# Nanobody mutations at a modelled interface with HypA

The target was hydrogenase maturation factor HypA from Thermoanaerobacterales.

Target sequence: MHELSVTESIVNMVLNETKKRDIKKVTKINLVLGELTGFEEDSIKFYFDILSENTPLYGAVLNFKKIKAEFKCRKCGMIYNRSNFTFKCPNCGESGVLIEKGKELYIDSIDVE

Starting nanobody (numbered sequentially, not by an antibody scheme): QVQLQESGGGLVQAGGSLRVSCAASGRGIDRYAFAWFRQAPGKEREFLAAMLPDGTLLYGDSVRGRFTISRDYAKNSVDLQLDGLRPEDTAVYYCAAISRERRPRGDEVTIYWGQGTQVTVSS

Structure prediction before any mutation:
């Protein structure tokens, strides 16, 4: 399960920060999540609640900022996000190519007490 | 408040099957995720399977294809079917019920653990 191991990595990274800075309580973890990862937020939250038990992270709110995949039009070069119904460039109607955005998962910041 | 009672453990020969059950009672049990874990002596607790409130099923990598989580509505239980058992599956099997409720200063997470049921697989 990719979501379990990813969540474990997140928990471990935040725990290391709590040790370095002597943080006693984390109230929120702000995550960046690319739409192409395919990860379900509810699955990550489920694994987090279990993995964070008996740690300074327990009960922290997970906040997800979604990053949309970016496409570049083959004809006009416009960088755009796809709509729900088409991969076509909104400027000229030609097809685009996927560039690297949308596969991210990382910690943006944490809120502490 | 939720109460959990595991049952169905026992001794089985390698290659055999067992079904462990987690009977749940209490208020609001429909809002809980239910999960199965196991722990062998000297090892960390290992995630096996979960059923989320919306019916989504999750499985641990080590047991994918051998273990199956399901709901028994007649018994009001969450069951784990253990197939193709091996001696390394020997452990205490635990049921858990998990909920998260939003609060102004952060979420309140509640985890109830059962007492566990022993599964022993002989060679």
């Amino acid at each position: 399960m990719h979501e379990l191991s990813v969540t474990e990595s997140i928990v471990n990274m935040v725990l290391n920060e709590t040790k370095k800075r002597d943080i006693k309580k984390v109230t929120k973890i702000n995550l960046v999540l690319g739409e192409l990862t395919g990860f379900e937020e509810d699955s990550i939250k489920f694994y987090f609640d279990i993995l964070s038990e008996n740690t300074p992270l327990y009960g922290a709110v997970l906040n997800f900022k979604k990053i949309k995949a970016e496409f570049k039009c083959r004809k006009c070069g416009m960088i755009y996000n796809r709509s729900n119904f088409t991969f076509k460039c909104p400027n000229c109607g030609e097809s685009g190519v996927l560039i690297e955005k949308g596969k991210e998962l990382y910690i943006d910041s944490i809120d502490v007490e | 408040q939720v109460q959990l009672q595991e049952s169905g453990g026992g001794l089985v020969q390698a290659g055999g099957s067992l079904r462990v059950s987690c009977a749940a009672s209490g208020r609001g049990i429909d809002r809980y995720a239910f999960a199965w874990f196991r722990q062998a002596p000297g090892k960390e607790r290992e995630f096996l399977a979960a059923m989320l409130p919306d019916g989504t099923l999750l499985y641990g990598d080590s047991v994918r294809g051998r273990f199956t989580i399901s709901r028994d509505y007649a018994k009001n239980s969450v069951d784990l079917q253990l197939d193709g058992l091996r001696p390394e599956d020997t452990a205490v099997y635990y049921c858990a019920a998990i909920s998260r409720e939003r609060r102004p200063r952060g979420d309140e997470v509640t985890i109830y653990w059962g007492q566990g049921t022993q599964v022993t697989v002989s060679s």

All structures and mutational effects were obtained by computation, and none was measured experimentally.

## CDR2 and CDR3 along the target helix and loop

The L58D/I98L mutant scored far below the starting nanobody, which remained the working design. Binder L58 in CDR2 had lain against target F46 and Y47, and I98 in CDR3 against target F46 and I50. The mutant could not be placed reliably, but a carboxylate was probably a poor match for this hydrophobic helix face.

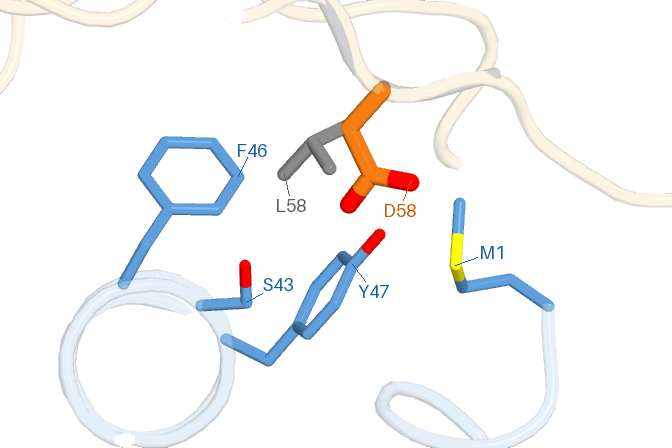
L58D overlaid on the earlier pose, with the old side chain gray, the new one orange and target residues, including F46 and Y47, blue. In every panel, a dashed line is a polar contact in that particular model; a bond that most other predictions lack is treated as absent in the text.

A50S with L52D was strongly disfavored by the calculation. Both original CDR2 residues had contacted target F46, and no dependable binding mode remained. A hydroxyl and a charge beside that ring would be costly to strip of water.

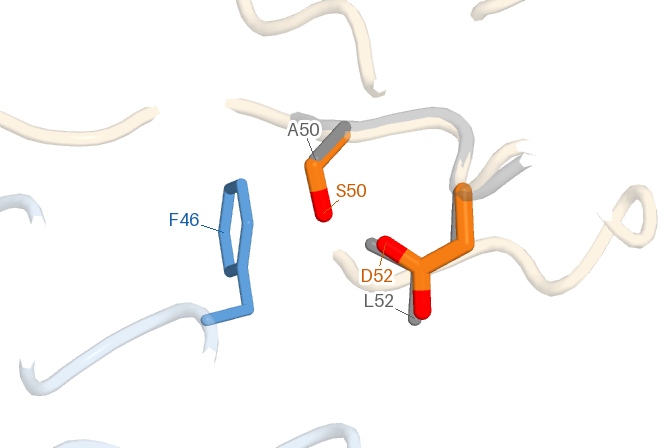
A50S and L52D beside target F46, overlaid on the earlier pose.

Y59L plus I111P was predicted to impair binding severely. Binder Y59 had only grazed target M1, while I111 had rested on target E53. The mutant's placement was uncertain; proline may have distorted CDR3, or the loss of tyrosine may have unsettled the nanobody itself.

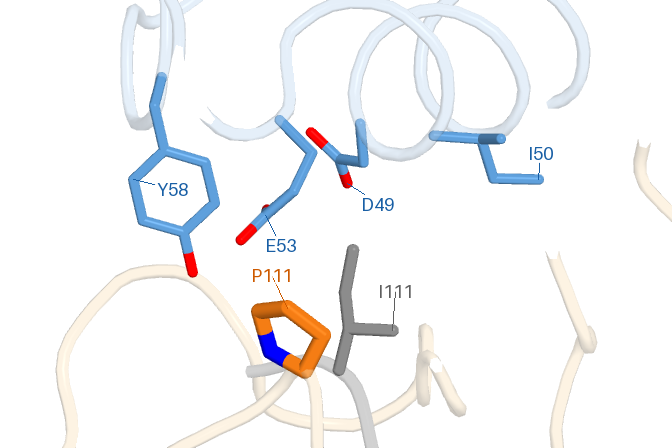
I111P with target D49, I50, E53 and Y58.

L58F/D107Y scored about level with the working design and was not retained. Binder F58 kept the contacts with target F46 and Y47 and added S43. Binder Y107 preserved the main-chain hydrogen bond to target G59 and reached V61. Elsewhere, binder R100 traded its hydrogen bond to target A60 for packing on D49, and binder I111 shifted from target E53 to I50, so gains and losses may have cancelled.

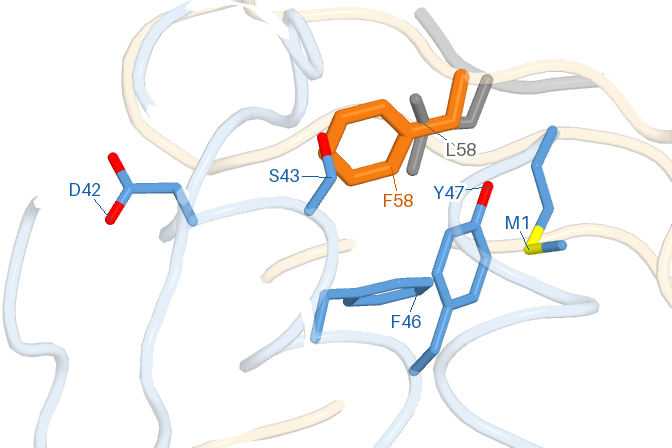
L58F with target S43, F46 and Y47.

With D107S and V109I, the modelled interface deteriorated sharply. Binder D107 had bonded to the backbone of target G59, while V109 had packed against target D49 and Y58 and made a backbone hydrogen bond to the latter. No trustworthy complex emerged, and the old contacts did not readily explain so large a loss from modest substitutions.

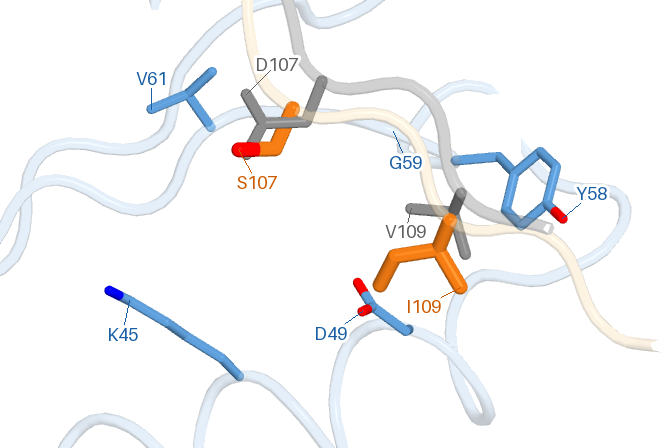
D107S and V109I near target D49, Y58 and G59, overlaid on the earlier pose.

R31K/G106R outperformed the working design in silico and replaced it. Position 31 in CDR1 made no persistent target contact with either side chain. Binder G106 had merely brushed target G59 and V61, whereas R106 lay along target K25, T27 and G59 and hydrogen-bonded to the backbones of V26 and Y58. This added reach plausibly outweighed the like charge of target K25 and the loss of binder D61's bond to target M1, although G106R was not tested alone.

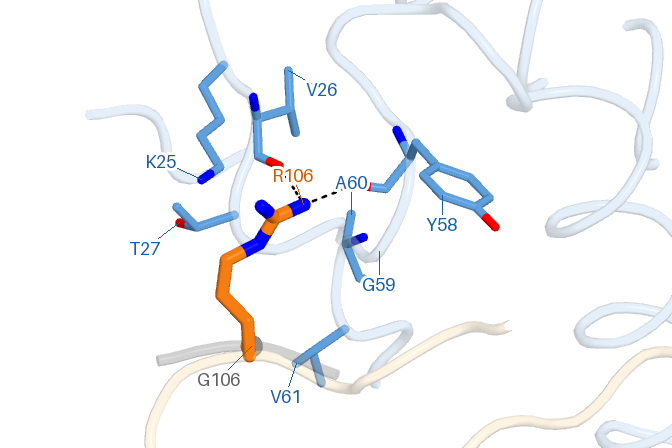
G106R with target K25, V26, T27, Y58 and G59.

V109F combined with I111V fell far below the new working design. Binder V109 had contacted target D49 and Y58, and I111 had sat among target I50, E53 and Y58. No reliable pose was found; the ring may have crowded one site while the shorter valine underfilled the other.

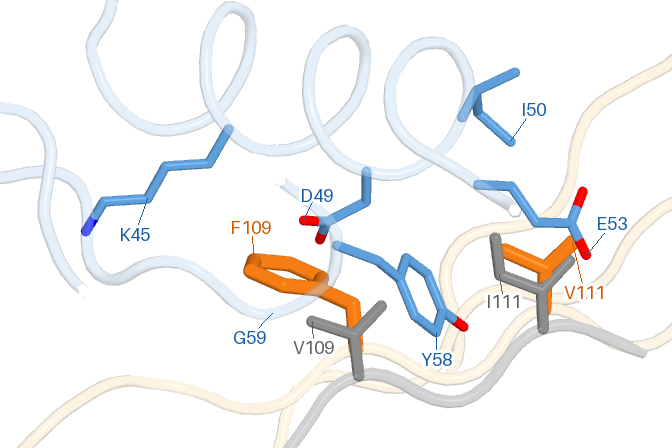
V109F and I111V near target D49, I50, E53 and Y58, overlaid on the earlier pose.

## The surface around target F46 and D49

The calculation heavily disfavored L52P/R100G. Binder L52 had covered target D42 and F46, while R100 had formed a salt bridge with target D49 and a hydrogen bond to the A60 backbone. The mutant had no well-defined placement. Glycine could supply neither of arginine's side-chain interactions, and proline may have strained CDR2.

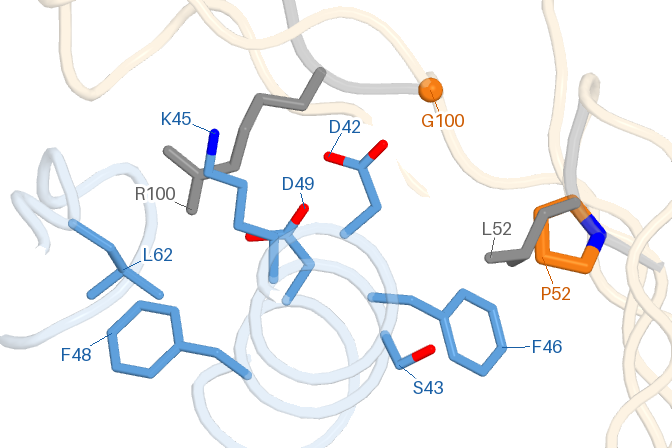
L52P and R100G near target D42, F46 and D49, overlaid on the earlier pose.

A50K/L52I underperformed by a wide margin in silico. Binder A50 and L52 had both bordered target F46, and the altered complex could not be modelled with confidence. A long, charged lysine in the space of a methyl group was the likelier problem, though the different branching of isoleucine could also have mattered.

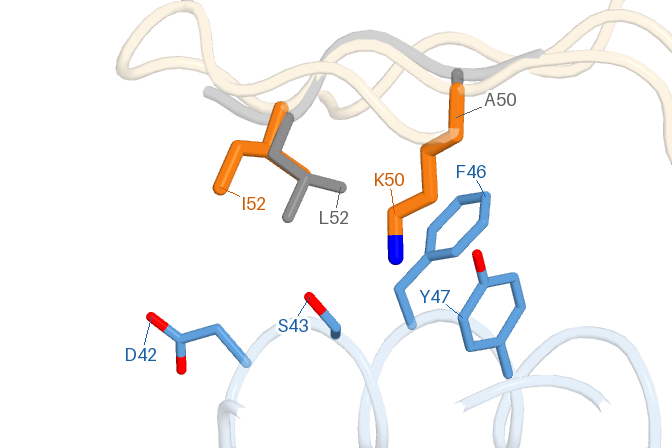
A50K and L52I near target D42, F46 and Y47, overlaid on the earlier pose.

A35M together with I111R was predicted to weaken binding greatly. Binder A35 in CDR1 had touched target F46, and I111 had contacted target I50, E53 and Y58. Arginine might in principle have paired with E53, but no credible pose resulted. Either larger side chain may have been hard to accommodate.

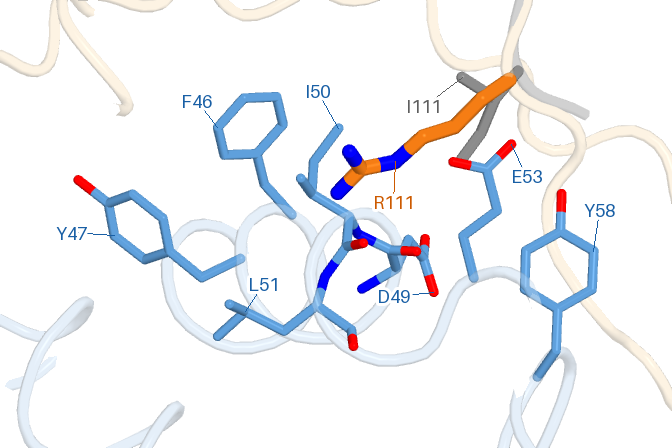
I111R near target I50, E53 and Y58, overlaid on the earlier pose.

The A33P/L58N mutant scored far below the working design. Binder P33 still met target F46, as alanine had, but N58 only skimmed target S43 and Y47, where leucine had packed against both and against F46. Binder I98 gained target D49, and R106 lost its packing on target G59. Reduced cover of the aromatic rings was a plausible cause, although an effect of proline could not be excluded.

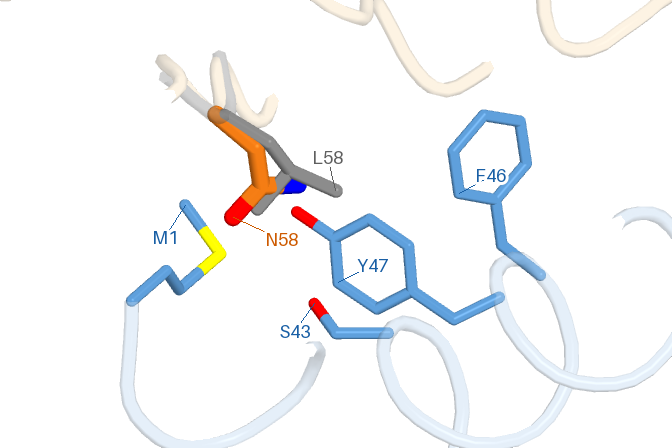
L58N with target S43, F46 and Y47.

On introducing A35G and D107E, the modelled interface deteriorated greatly. Glycine removed the methyl group that had met target F46, whereas binder D107 had made only glancing contact with target G59 and V61 in this working design. With no secure pose to inspect, a cavity beside F46 or a more flexible backbone remained conjecture.

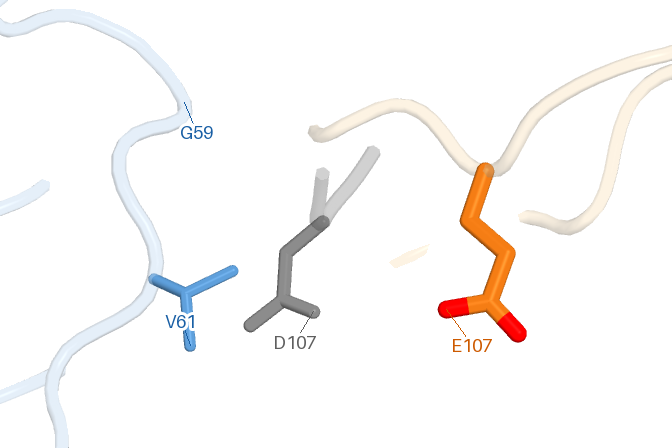
D107E near target G59 and V61, overlaid on the earlier pose.

R100E/I111L was strongly disfavored in the calculation. Charge reversal at binder position 100 would be expected to turn the salt bridge with target D49 into repulsion, while leucine changed the shape presented to target I50, E53 and Y58. The new contacts could not be established.

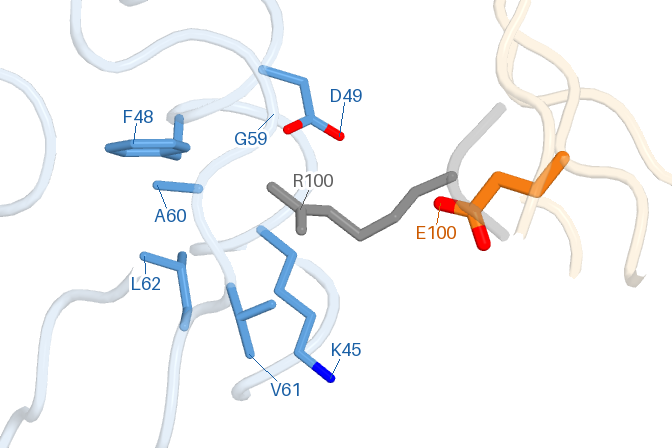
R100E near target D49 and A60, overlaid on the earlier pose.

L52N with I98T underperformed the working design in silico. Binder N52 lost leucine's steady contacts with target D42 and F46, and T98 retained target I50 but no longer reached F46. Both polar replacements thus withdrew packing from the same ring, which a new contact between binder V109 and target G59 apparently did not offset.

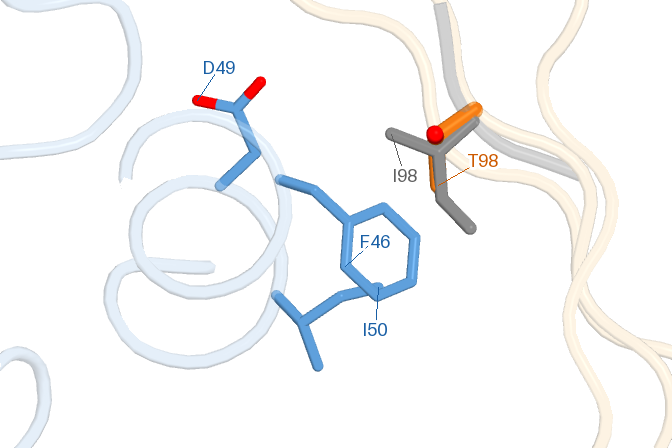
I98T with target F46, D49 and I50.

## The CDR3 loop and the CDR2 edge

D107E/V109D scored far lower than the working design. Binder D107 had been peripheral, but V109 had fitted against target D49 and Y58. The mutant could not be positioned reliably, perhaps because it put a carboxylate beside that of D49 and made this stretch of CDR3 still more acidic.

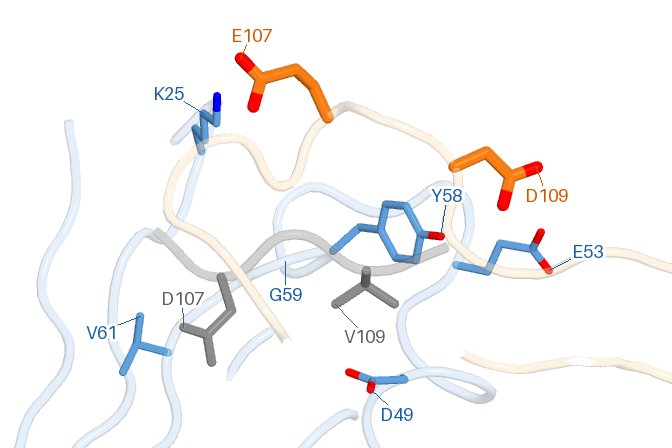
D107E and V109D near target D49, Y58 and G59, overlaid on the earlier pose.

With I98V and E108D, the modelled interface improved, and both mutations joined the working design. Binder V98 kept isoleucine's contacts with target F46 and I50, and position 108 had no lasting target contact before or after. New packing appeared between binder V109 and target G59, and between framework W113 and target I50. The shorter side chains may have let neighboring residues settle closer, but their contributions were not separated.

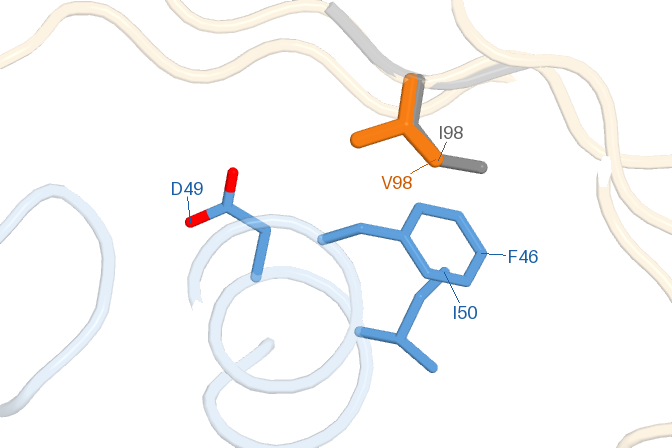
I98V with target F46, D49 and I50.

L58M/R106L was predicted to impair binding greatly relative to this updated design. The nanobody adopted another pose, with M58 on target K45 and F46 instead of S43, F46 and Y47. Binder L106 made no stable contact, forfeiting arginine's packing on target K25, T27 and G59 and its bond to the Y58 backbone. Those interactions may have helped fix the orientation.

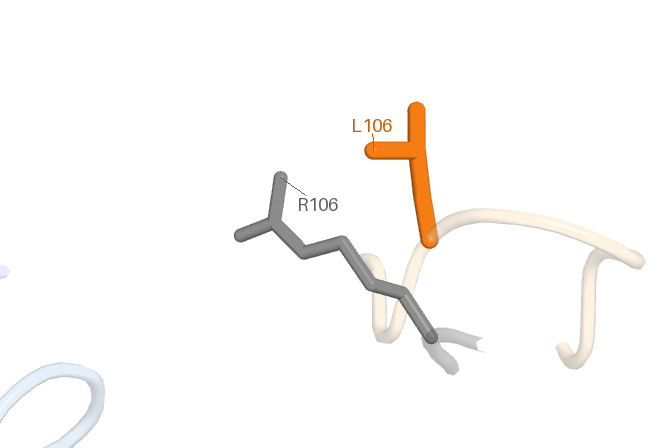
R106L with the earlier binder overlaid on the new pose and no target residue near enough to be drawn.

The calculation disfavored L58H/I111T. In an altered pose, binder H58 contacted target K45 and F46 and hydrogen-bonded to D49, while T111 lost isoleucine's hold on target I50, E53 and Y58. The new polar bond seemingly did not repay the lost packing.

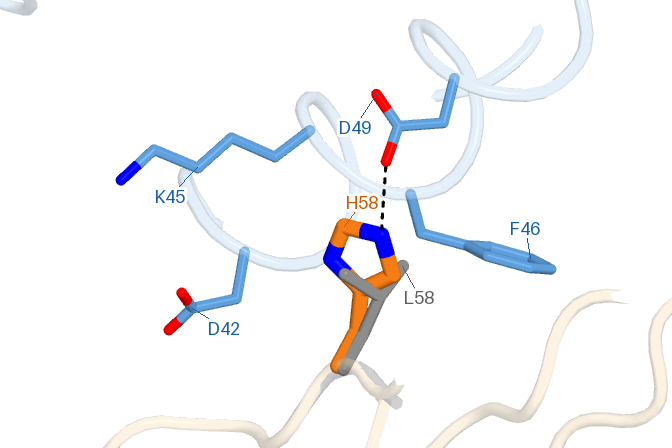
L58H near target K45, F46 and D49, with the earlier binder overlaid on the new pose.

R106W/D107P underperformed severely in silico. Binder R106 and D107 had hydrogen-bonded to the backbones of target Y58 and G59, respectively. In the rearranged complex, W106 had no consistent partner and P107 lay against target E8. Proline lacks a backbone NH and tryptophan lacks arginine's flexible reach, so either could have released CDR3 from the target loop.

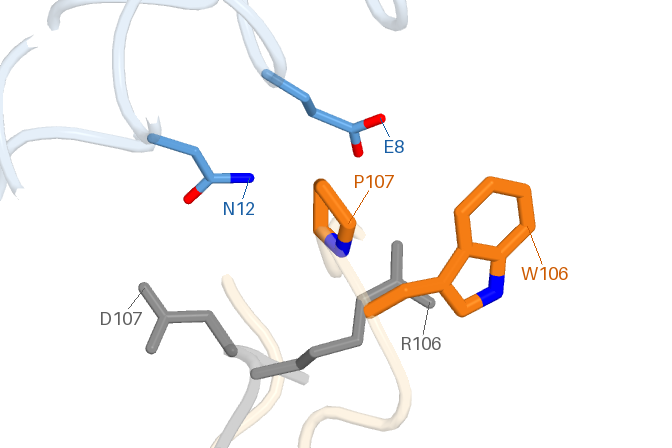
R106W and D107P near target E8 and N12, with the earlier binder overlaid on the new pose.

## The interface as a whole

The best design carried R31K, I98V, G106R and E108D. It scored far above the starting nanobody, and its interface was predicted with moderate confidence.

Final sequence: QVQLQESGGGLVQAGGSLRVSCAASGRGIDKYAFAWFRQAPGKEREFLAAMLPDGTLLYGDSVRGRFTISRDYAKNSVDLQLDGLRPEDTAVYYCAAVSRERRPRRDDVTIYWGQGTQVTVSS

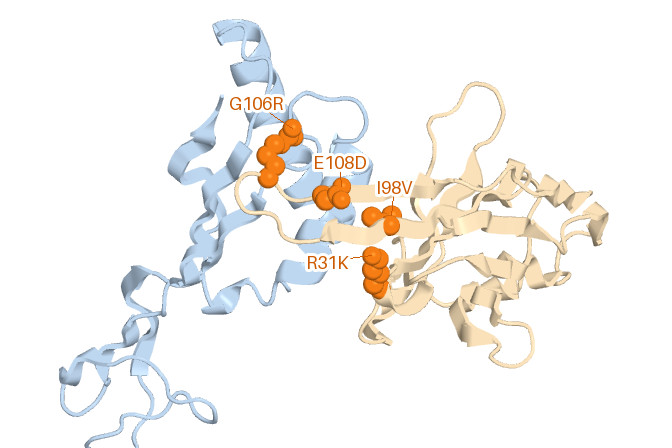
The final complex, with HypA pale blue, the nanobody pale orange and side chains differing from the start as orange spheres.

The predictions favored a close-fitting nonpolar surface over target F46, Y47 and I50. On the binder, this comprised small alanines at 33, 35 and 50, leucines at 52 and 58, valine at 98, and framework F37, F47 and W113. Phenylalanine appeared tolerable at 58.

Along the adjoining target loop, the favored binder used R100 to pair with target D49, branched hydrophobic V109 and I111 to contact target Y58, and R106 and the main chain of residue 107 to hydrogen-bond to the target backbone.

Because mutations were made in pairs, preferences at single positions remained inferences. With that caveat, the predictions argued against polar or charged replacements around target F46, added bulk at binder 35, 50 or 109, acidic residues facing target D49, prolines at contact positions, and removal of the arginines at 100 and 106.